Biochemist: This site on a DUF1330 domain-containing protein from Pseudomonadota mixes acidic side chains, aromatic rings and exposed backbone. How does a nanobody cover the greasy parts without stranding the polar groups?

The target is MFVVQIYLPLELPDGAPIPPDVFERTKAELTESFGGVTAFLQSPAEGAWKPLSGEAIHDRIAIFEVMVTDVDTAWWRHYRETLEAELKQQRILVRLFQVTVL

The starting nanobody, numbered sequentially, is EVQLLESGGGEVQPGGSLRLSCAASGFTFSKSAMSWYRQAPGKQREWVSTIFRYRGPLYAESVKGRFTISRDNAKNTLYLQMSSLRAEDTAVYYCAKPNGGDGSFGRPATYYWGQGTLVTVKP

Structure prediction before any mutation:
């Protein structure tokens, strides 16, 4: 069994907020596709790193999380690419890890 | 009770076209994401396409530009228009509806499946 997380930036690369309906549509679509979704709204993480020139720095991120028995990696790759195009992001993180639920 | 019934499969020559249908009942069709999957002999079931309520559809790379997913919410029917068919598209095609995960609260998402419809593209 797997947990899949997608990290949705809440700001565009120029720092403006993303359109509010993108957050709600993403929540709705993951709910429709997986029956439910957990959203974690997080404060900006602080790190000690040197950003690459021209790379976007994400100050606010929502994490959408679902549990699945099997992961359709092609589905998630294409879903991520749709969000990347809509939000003008070069990279949106999707990651997964195996879990056991007691 | 959720029921999904695929139809429209058959034999076709390479380069040909078919339209698959999936009659759905037992849930609010217009509020659900719907998917097509396929399973070739001896292979694992693979995702083909997904249609959402609002955002545009997704396609697997192997079918992008050749297949079109659509839905008719008044008739509770999902469609897959297949064109430029190839031998590697030979498979049983399944309609799929998501079944109730709860996000992080321990219940994984699963699917309801139809019985499938066979598409055979002649060599």
């Amino acid at each position: 069994m797997f947990v899949v997380q997608i990290y949705l930036p809440l700001e565009l690369p120029d720092g403006a907020p993303i359109p509010p309906d993108v957050f709600e549509r993403t929540k709705a679509e993951l709910t429709e596709s997986f029956g439910g979704v957990t959203a974690f709204l997080q404060s900006p993480a602080e790190g000690a790193w040197k950003p690459l020139s021209g790379e976007a720095i994400h100050d606010r991120i929502a994490i959408f999380e679902v549990m699945v028995t099997d992961v359709d990696t092609a589905w998630w790759r294409h879903y991520r690419e749709t969000l990347e195009a809509e939000l003008k992001q070069q990279r949106i993180l999707v990651r997964l890890f195996q879990v056991t639920v007691l | 009770e959720v029921q999904l019934l695929e139809s429209g499969g058959g034999e076709v020559q390479p380069g040909g076209s078919l339209r698959l249908s999936c009659a759905a009942s037992g849930f609010t069709f217009s509020k659900s994401a719907m998917s097509w999957y396929r399973q070739a002999p001896g292979k694992q079931r693979e995702w083909v396409s997904t249609i959402f309520r609002y955002r545009g559809p997704l396609y697997a790379e192997s079918v992008k530009g050749r297949f079109t997913i659509s839905r008719d919410n008044a008739k509770n029917t999902l469609y897959l228009q297949m064109s430029s068919l190839r031998a590697e598209d030979t498979a049983v095609y399944y309609c799929a509806k998501p079944n109730g995960g709860d996000g992080s609260f321990g219940r994984p998402a699963t699917y309801y499946w139809g019985q499938g419809t066979l598409v055979t593209v002649k060599p």

Structural biologist: Every structure and outcome here is computed, with no binding measured.

Biochemist: Binder K31 in CDR1 grazes target E32; A109 in CDR3 meets target F34 and the M67 backbone. Can K31N with A109W be regarded as beneficial?

Structural biologist: No, it is predicted to be detrimental. No reliable pose emerges, though tryptophan may be too bulky there.

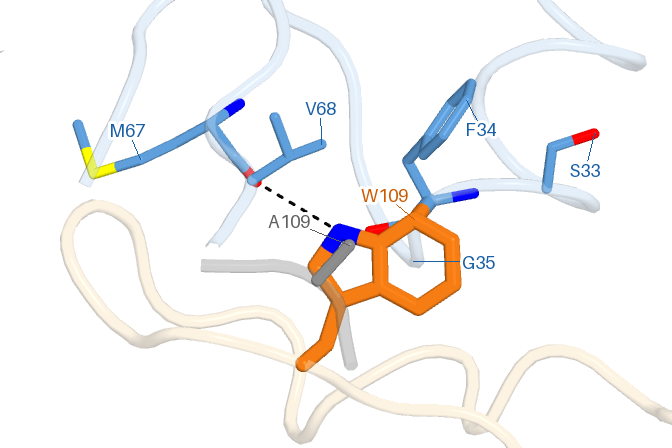
A109W, with the old side chain gray, the new orange, and target residues including F34 and M67 blue. In every panel, a dashed line is a polar contact in that particular model; the text goes by what most predictions agree on, which may be fewer bonds.

Biochemist: In CDR3, G103 skims the target around T38 and E65, while P108 rests on target M1, M67, V68 and T69. Does G103E with P108A weaken or strengthen association?

Structural biologist: It weakens predicted association, leaving the pose uncertain. Lost proline packing or added charge near target E65 could be responsible.

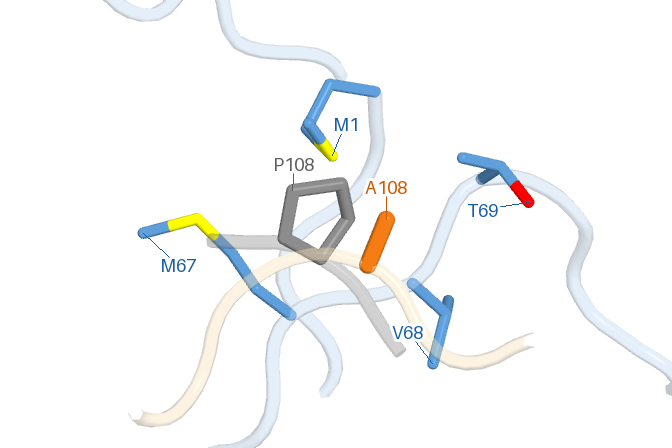
P108A beside target M1, M67, V68 and T69.

Biochemist: F52 in CDR2 contacts target E29, W75 and Y79; P98 in CDR3 contacts target E32 and S33. Claim: F52L with P98R beats the running best. Agree?

Structural biologist: Agreed, it is predicted to bind better, and both edits carry forward. Leucine keeps only target Y79, arginine lies against target S33 and F34, and binder Y54 gains target R25 and E29. Perhaps the smaller leucine lets CDR2 settle differently.

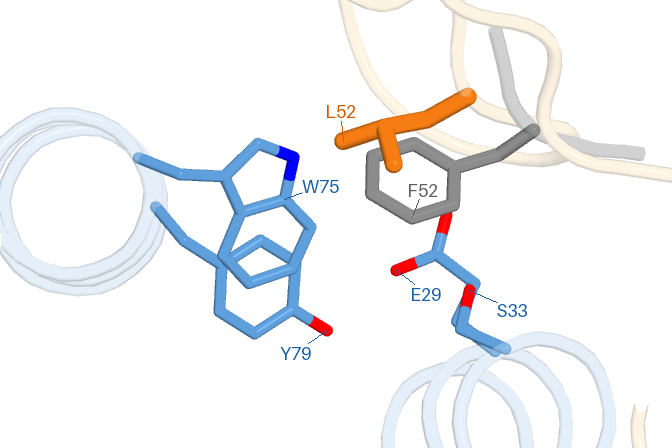
F52L beside target E29, W75 and Y79.

Biochemist: R98 now touches target S33 and F34, and nearby G100 shares a backbone hydrogen bond with target G35. Does binding get worse or better with R98I and G100P?

Structural biologist: Better, by prediction, making this the running best. Isoleucine keeps both contacts, proline meets target S33, and binder R53 gains a salt bridge to target E32. Proline may stiffen CDR3, but neither edit is isolated.

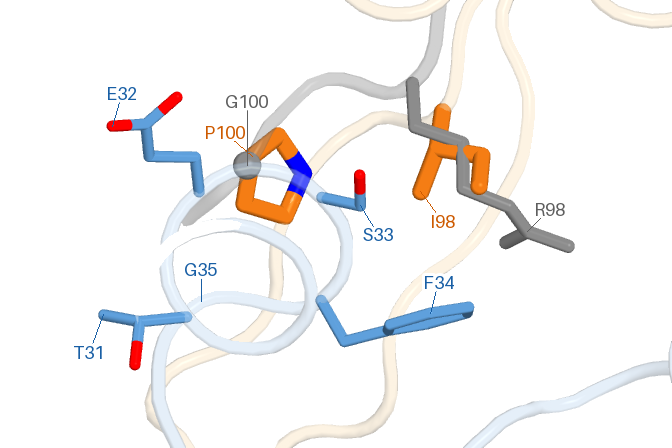
R98I and G100P along target T31 to G35.

Biochemist: Binder L52 touches target E29 and Y79; G103 brushes target G35 and G36. Are L52N and G103L beneficial?

Structural biologist: No, the modelled effect is strongly detrimental. Asparagine hydrogen-bonds to target E29 but leaves Y79, while leucine reaches target G36 and M67. Losing nonpolar cover or glycine's flexibility may outweigh those gains.

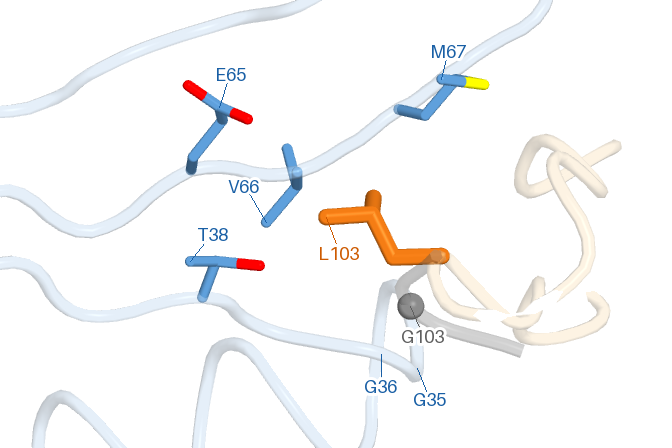
G103L beside target G35, G36 and M67.

Biochemist: Y54 in CDR2 lies along the target helix at R25, A28, E29 and E32. Binder A109 touches target F34 and bonds through its backbone to M67 and T69. Do Y54L and A109M weaken or strengthen association?

Structural biologist: They greatly weaken it in the prediction. Leucine retains target R25 and E29, and methionine touches target F34 and V68, but both positions lose their hydrogen bonds, suggesting a poorer fit.

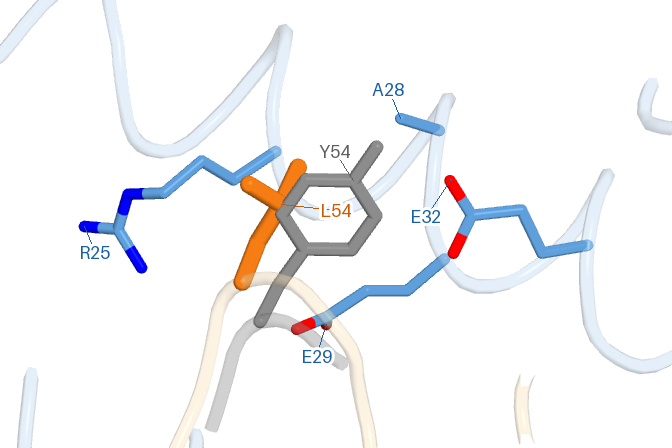
Y54L beside target R25, A28, E29 and E32.

Biochemist: In CDR3, I98 contacts target S33 and F34, and D102 hardly reaches target G35. Claim: I98R with D102S binds better. Agree?

Structural biologist: Agreed, predicted binding improves, and this becomes the running best. Arginine hydrogen-bonds to the target backbone at T31 and E32 and rests against F34 and G35; serine stays peripheral. Arginine may satisfy carbonyls at the helix end, while removing aspartate may ease repulsion from an acidic surface.

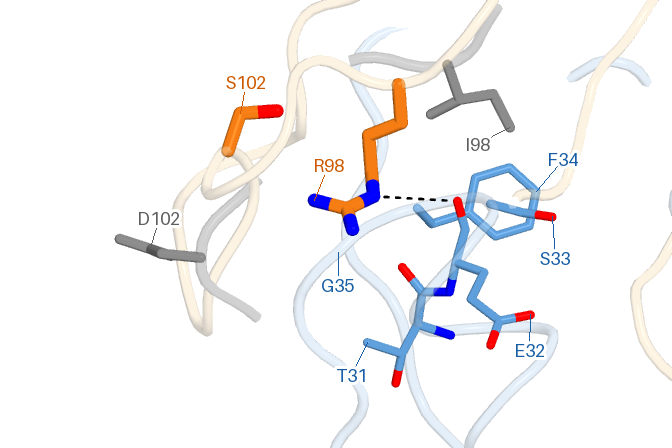
I98R and D102S along target T31 to G35.

Biochemist: Further along CDR3, S104 grazes target G36, and Y111 hydrogen-bonds to the target's S33 backbone. Is binding worse or better with S104G and Y111R?

Structural biologist: Much worse, as modelled. Glycine has no lasting contact, and arginine forms a salt bridge with target D70. That may not repay the lost backbone bond or a floppier loop.

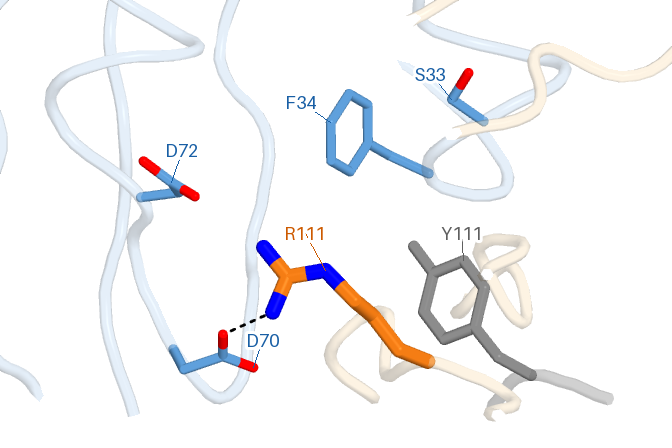
Y111R beside target S33, D70 and D72.

Biochemist: L58 in CDR2 sits against target W75, H78 and Y79, with binder S104 still grazing target G36. Can L58M with S104P be considered beneficial?

Structural biologist: No, predicted binding falls sharply. Methionine keeps the same three partners, and proline holds none. The contacts explain little, though proline might distort CDR3.

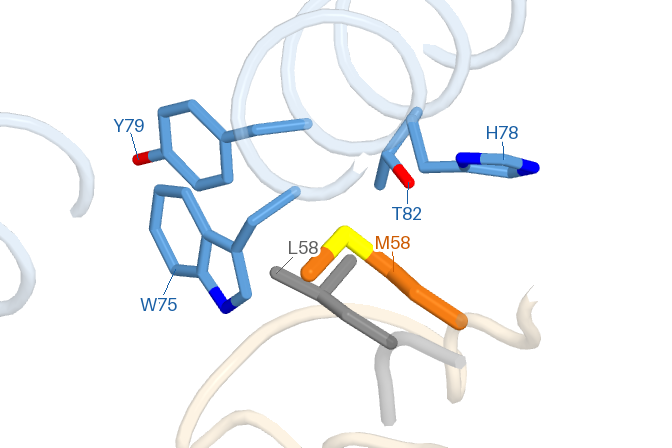
L58M beside target W75, H78 and Y79.

Biochemist: In CDR2, L52 touches target E29 and Y79, and R53 pairs with target E32. Do L52I and R53Y weaken or strengthen association?

Structural biologist: They markedly weaken computed association. Isoleucine keeps only target E29, and tyrosine finds no stable partner. Losing the salt bridge and the contact with target Y79 probably costs binding.

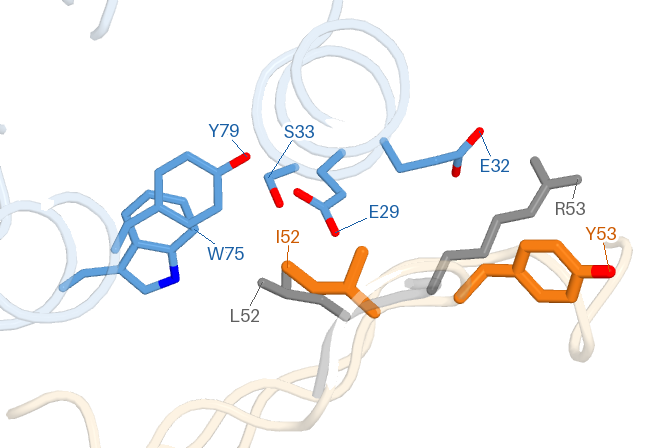
L52I and R53Y beside target E29, E32 and Y79.

Biochemist: Binder R98 bonds to the target backbone at T31 and E32, as binder Y111 does at S33. Claim: R98I with Y111N binds better. Agree?

Structural biologist: I disagree; it is expected to bind worse. Isoleucine touches target S33 and F34, and asparagine disengages. The missing hydrogen bonds are a plausible cause.

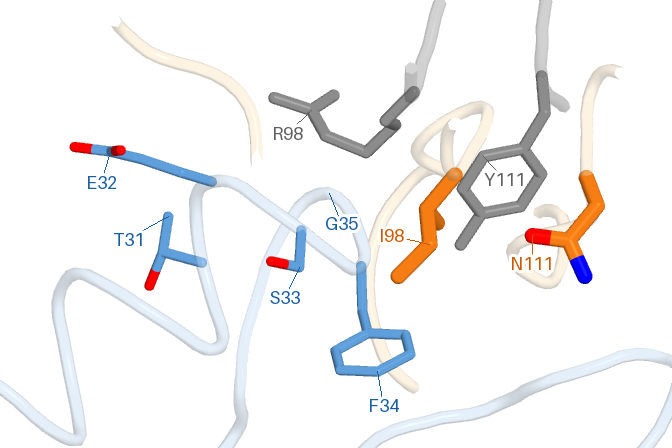
R98I and Y111N along target T31 to G35.

Biochemist: Binder L52 and L58 share target Y79, the former also touching E29 and the latter W75 and H78. Does binding get worse or better with L52M and L58Y?

Structural biologist: Worse, the prediction says. Methionine adds target W75, while tyrosine trades it for a hydrogen bond to target T82. Binder R53 loses its salt bridge, so the larger residues may displace CDR2.

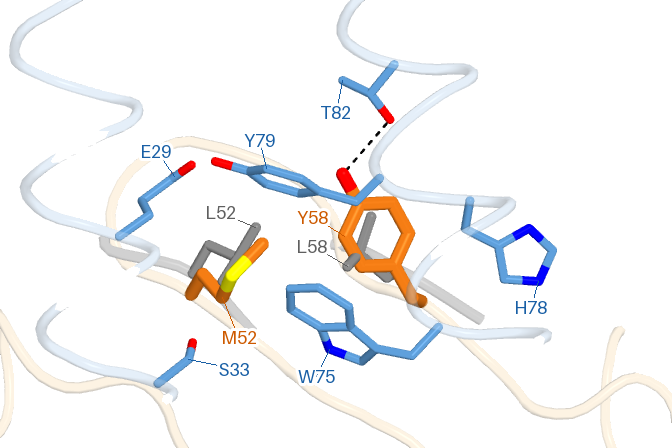
L52M and L58Y beside target W75, Y79 and T82.

Biochemist: Binder R53 pairs with target E32; F105 in CDR3 skims target T38, E65 and M67. Is R53K with F105M beneficial?

Structural biologist: No, it is predicted to be very detrimental. Lysine merely brushes target E29, and methionine has no persistent contact. Charge alone may not replace arginine's reach and geometry, although F105M could contribute.

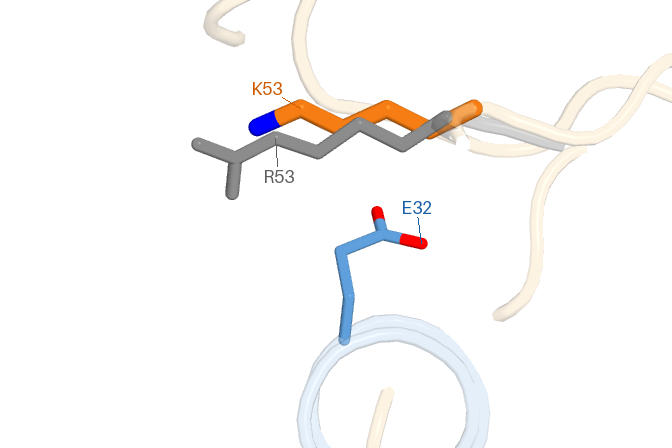
R53K beside target E32.

Biochemist: Binder L52 contacts target E29 and Y79, and R98 bonds to target T31 and E32. Do the reversions L52F and R98P weaken or strengthen association?

Structural biologist: They substantially weaken modelled association. Phenylalanine regains target W75, and proline touches target S33 and F34 but cannot donate hydrogen bonds. Binder Y54 also loses target E29, so both loops may suffer.

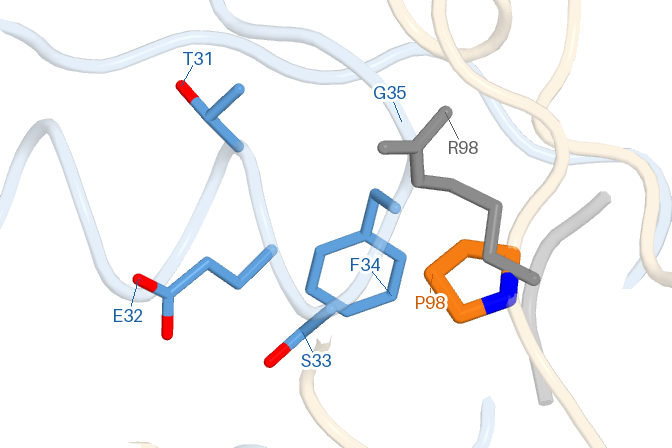
R98P along target T31 to G35.

Biochemist: T50 in CDR2 hydrogen-bonds to target W75, and binder P108 covers target M1, M67 and V68. Claim: T50V with P108Y beats the running best. Agree?

Structural biologist: I disagree; predicted binding is far worse. Valine touches target W75 without the bond, and tyrosine meets target M1 and T69. The lost hydroxyl, the lost compact ring, or both may matter.

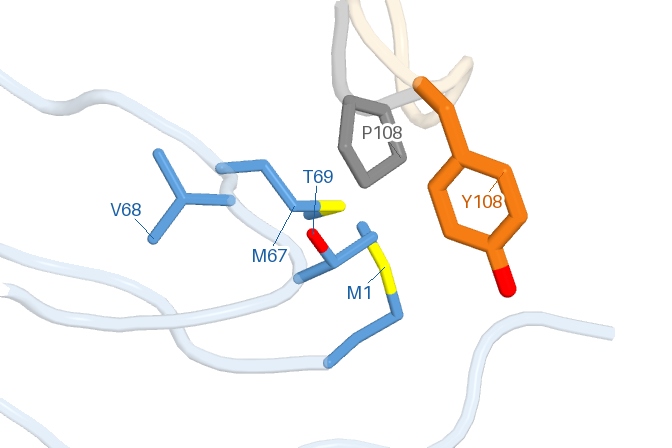
P108Y beside target M1, M67, V68 and T69.

Biochemist: Binder L52 rests on target E29 and Y79, and Y111 bonds to the target's S33 backbone. Is binding worse or better with L52F and Y111N?

Structural biologist: Far worse, as computed. Phenylalanine adds target W75, asparagine loses contact, and binder A33 and Y37 lose contacts too. Extra aromatic packing apparently cannot compensate.

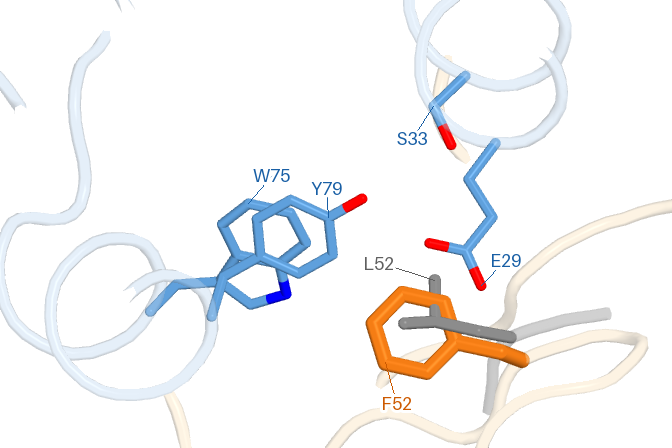
L52F beside target E29, W75 and Y79.

Biochemist: Which variant is best overall?

Structural biologist: The one carrying F52L, P98R, G100P and D102S. It is predicted to bind far better than the start, with moderate confidence in its interface.

Its sequence is EVQLLESGGGEVQPGGSLRLSCAASGFTFSKSAMSWYRQAPGKQREWVSTILRYRGPLYAESVKGRFTISRDNAKNTLYLQMSSLRAEDTAVYYCAKRNPGSGSFGRPATYYWGQGTLVTVKP

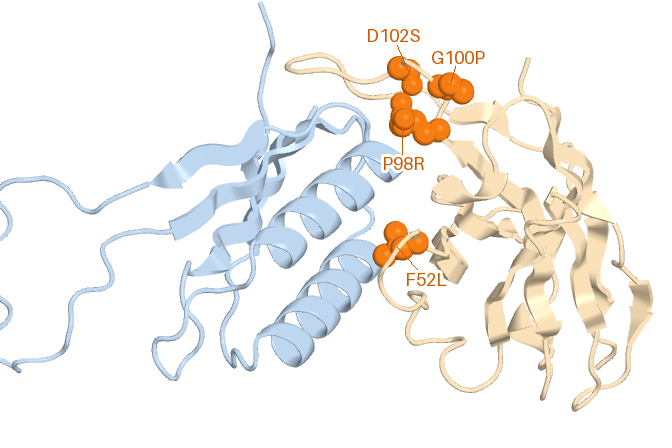
The final complex, with the target pale blue, the binder pale orange, and side chains differing from the start as orange spheres.

Biochemist: What does this target want from a binder?

Structural biologist: Along its acidic helix, the predictions favor binder arginines: R53 for target E32, the unedited R55 for target E29 and nearby E86, and R98 for the backbone at the helix end. Binder Y54 covers that helix, and Y111 adds a bond to its backbone.

Against the target's aromatic patch, they favor binder leucines at 52 and 58 and a hydroxyl at 50, beside framework W47. Near target F34 and M67, they favor the binder's compact P108 and A109.

The predictions discourage bulk at binder positions 103, 108 and 109, and trading established hydrogen bonds for extra packing. Because the edits come in pairs, each single-position preference remains an inference.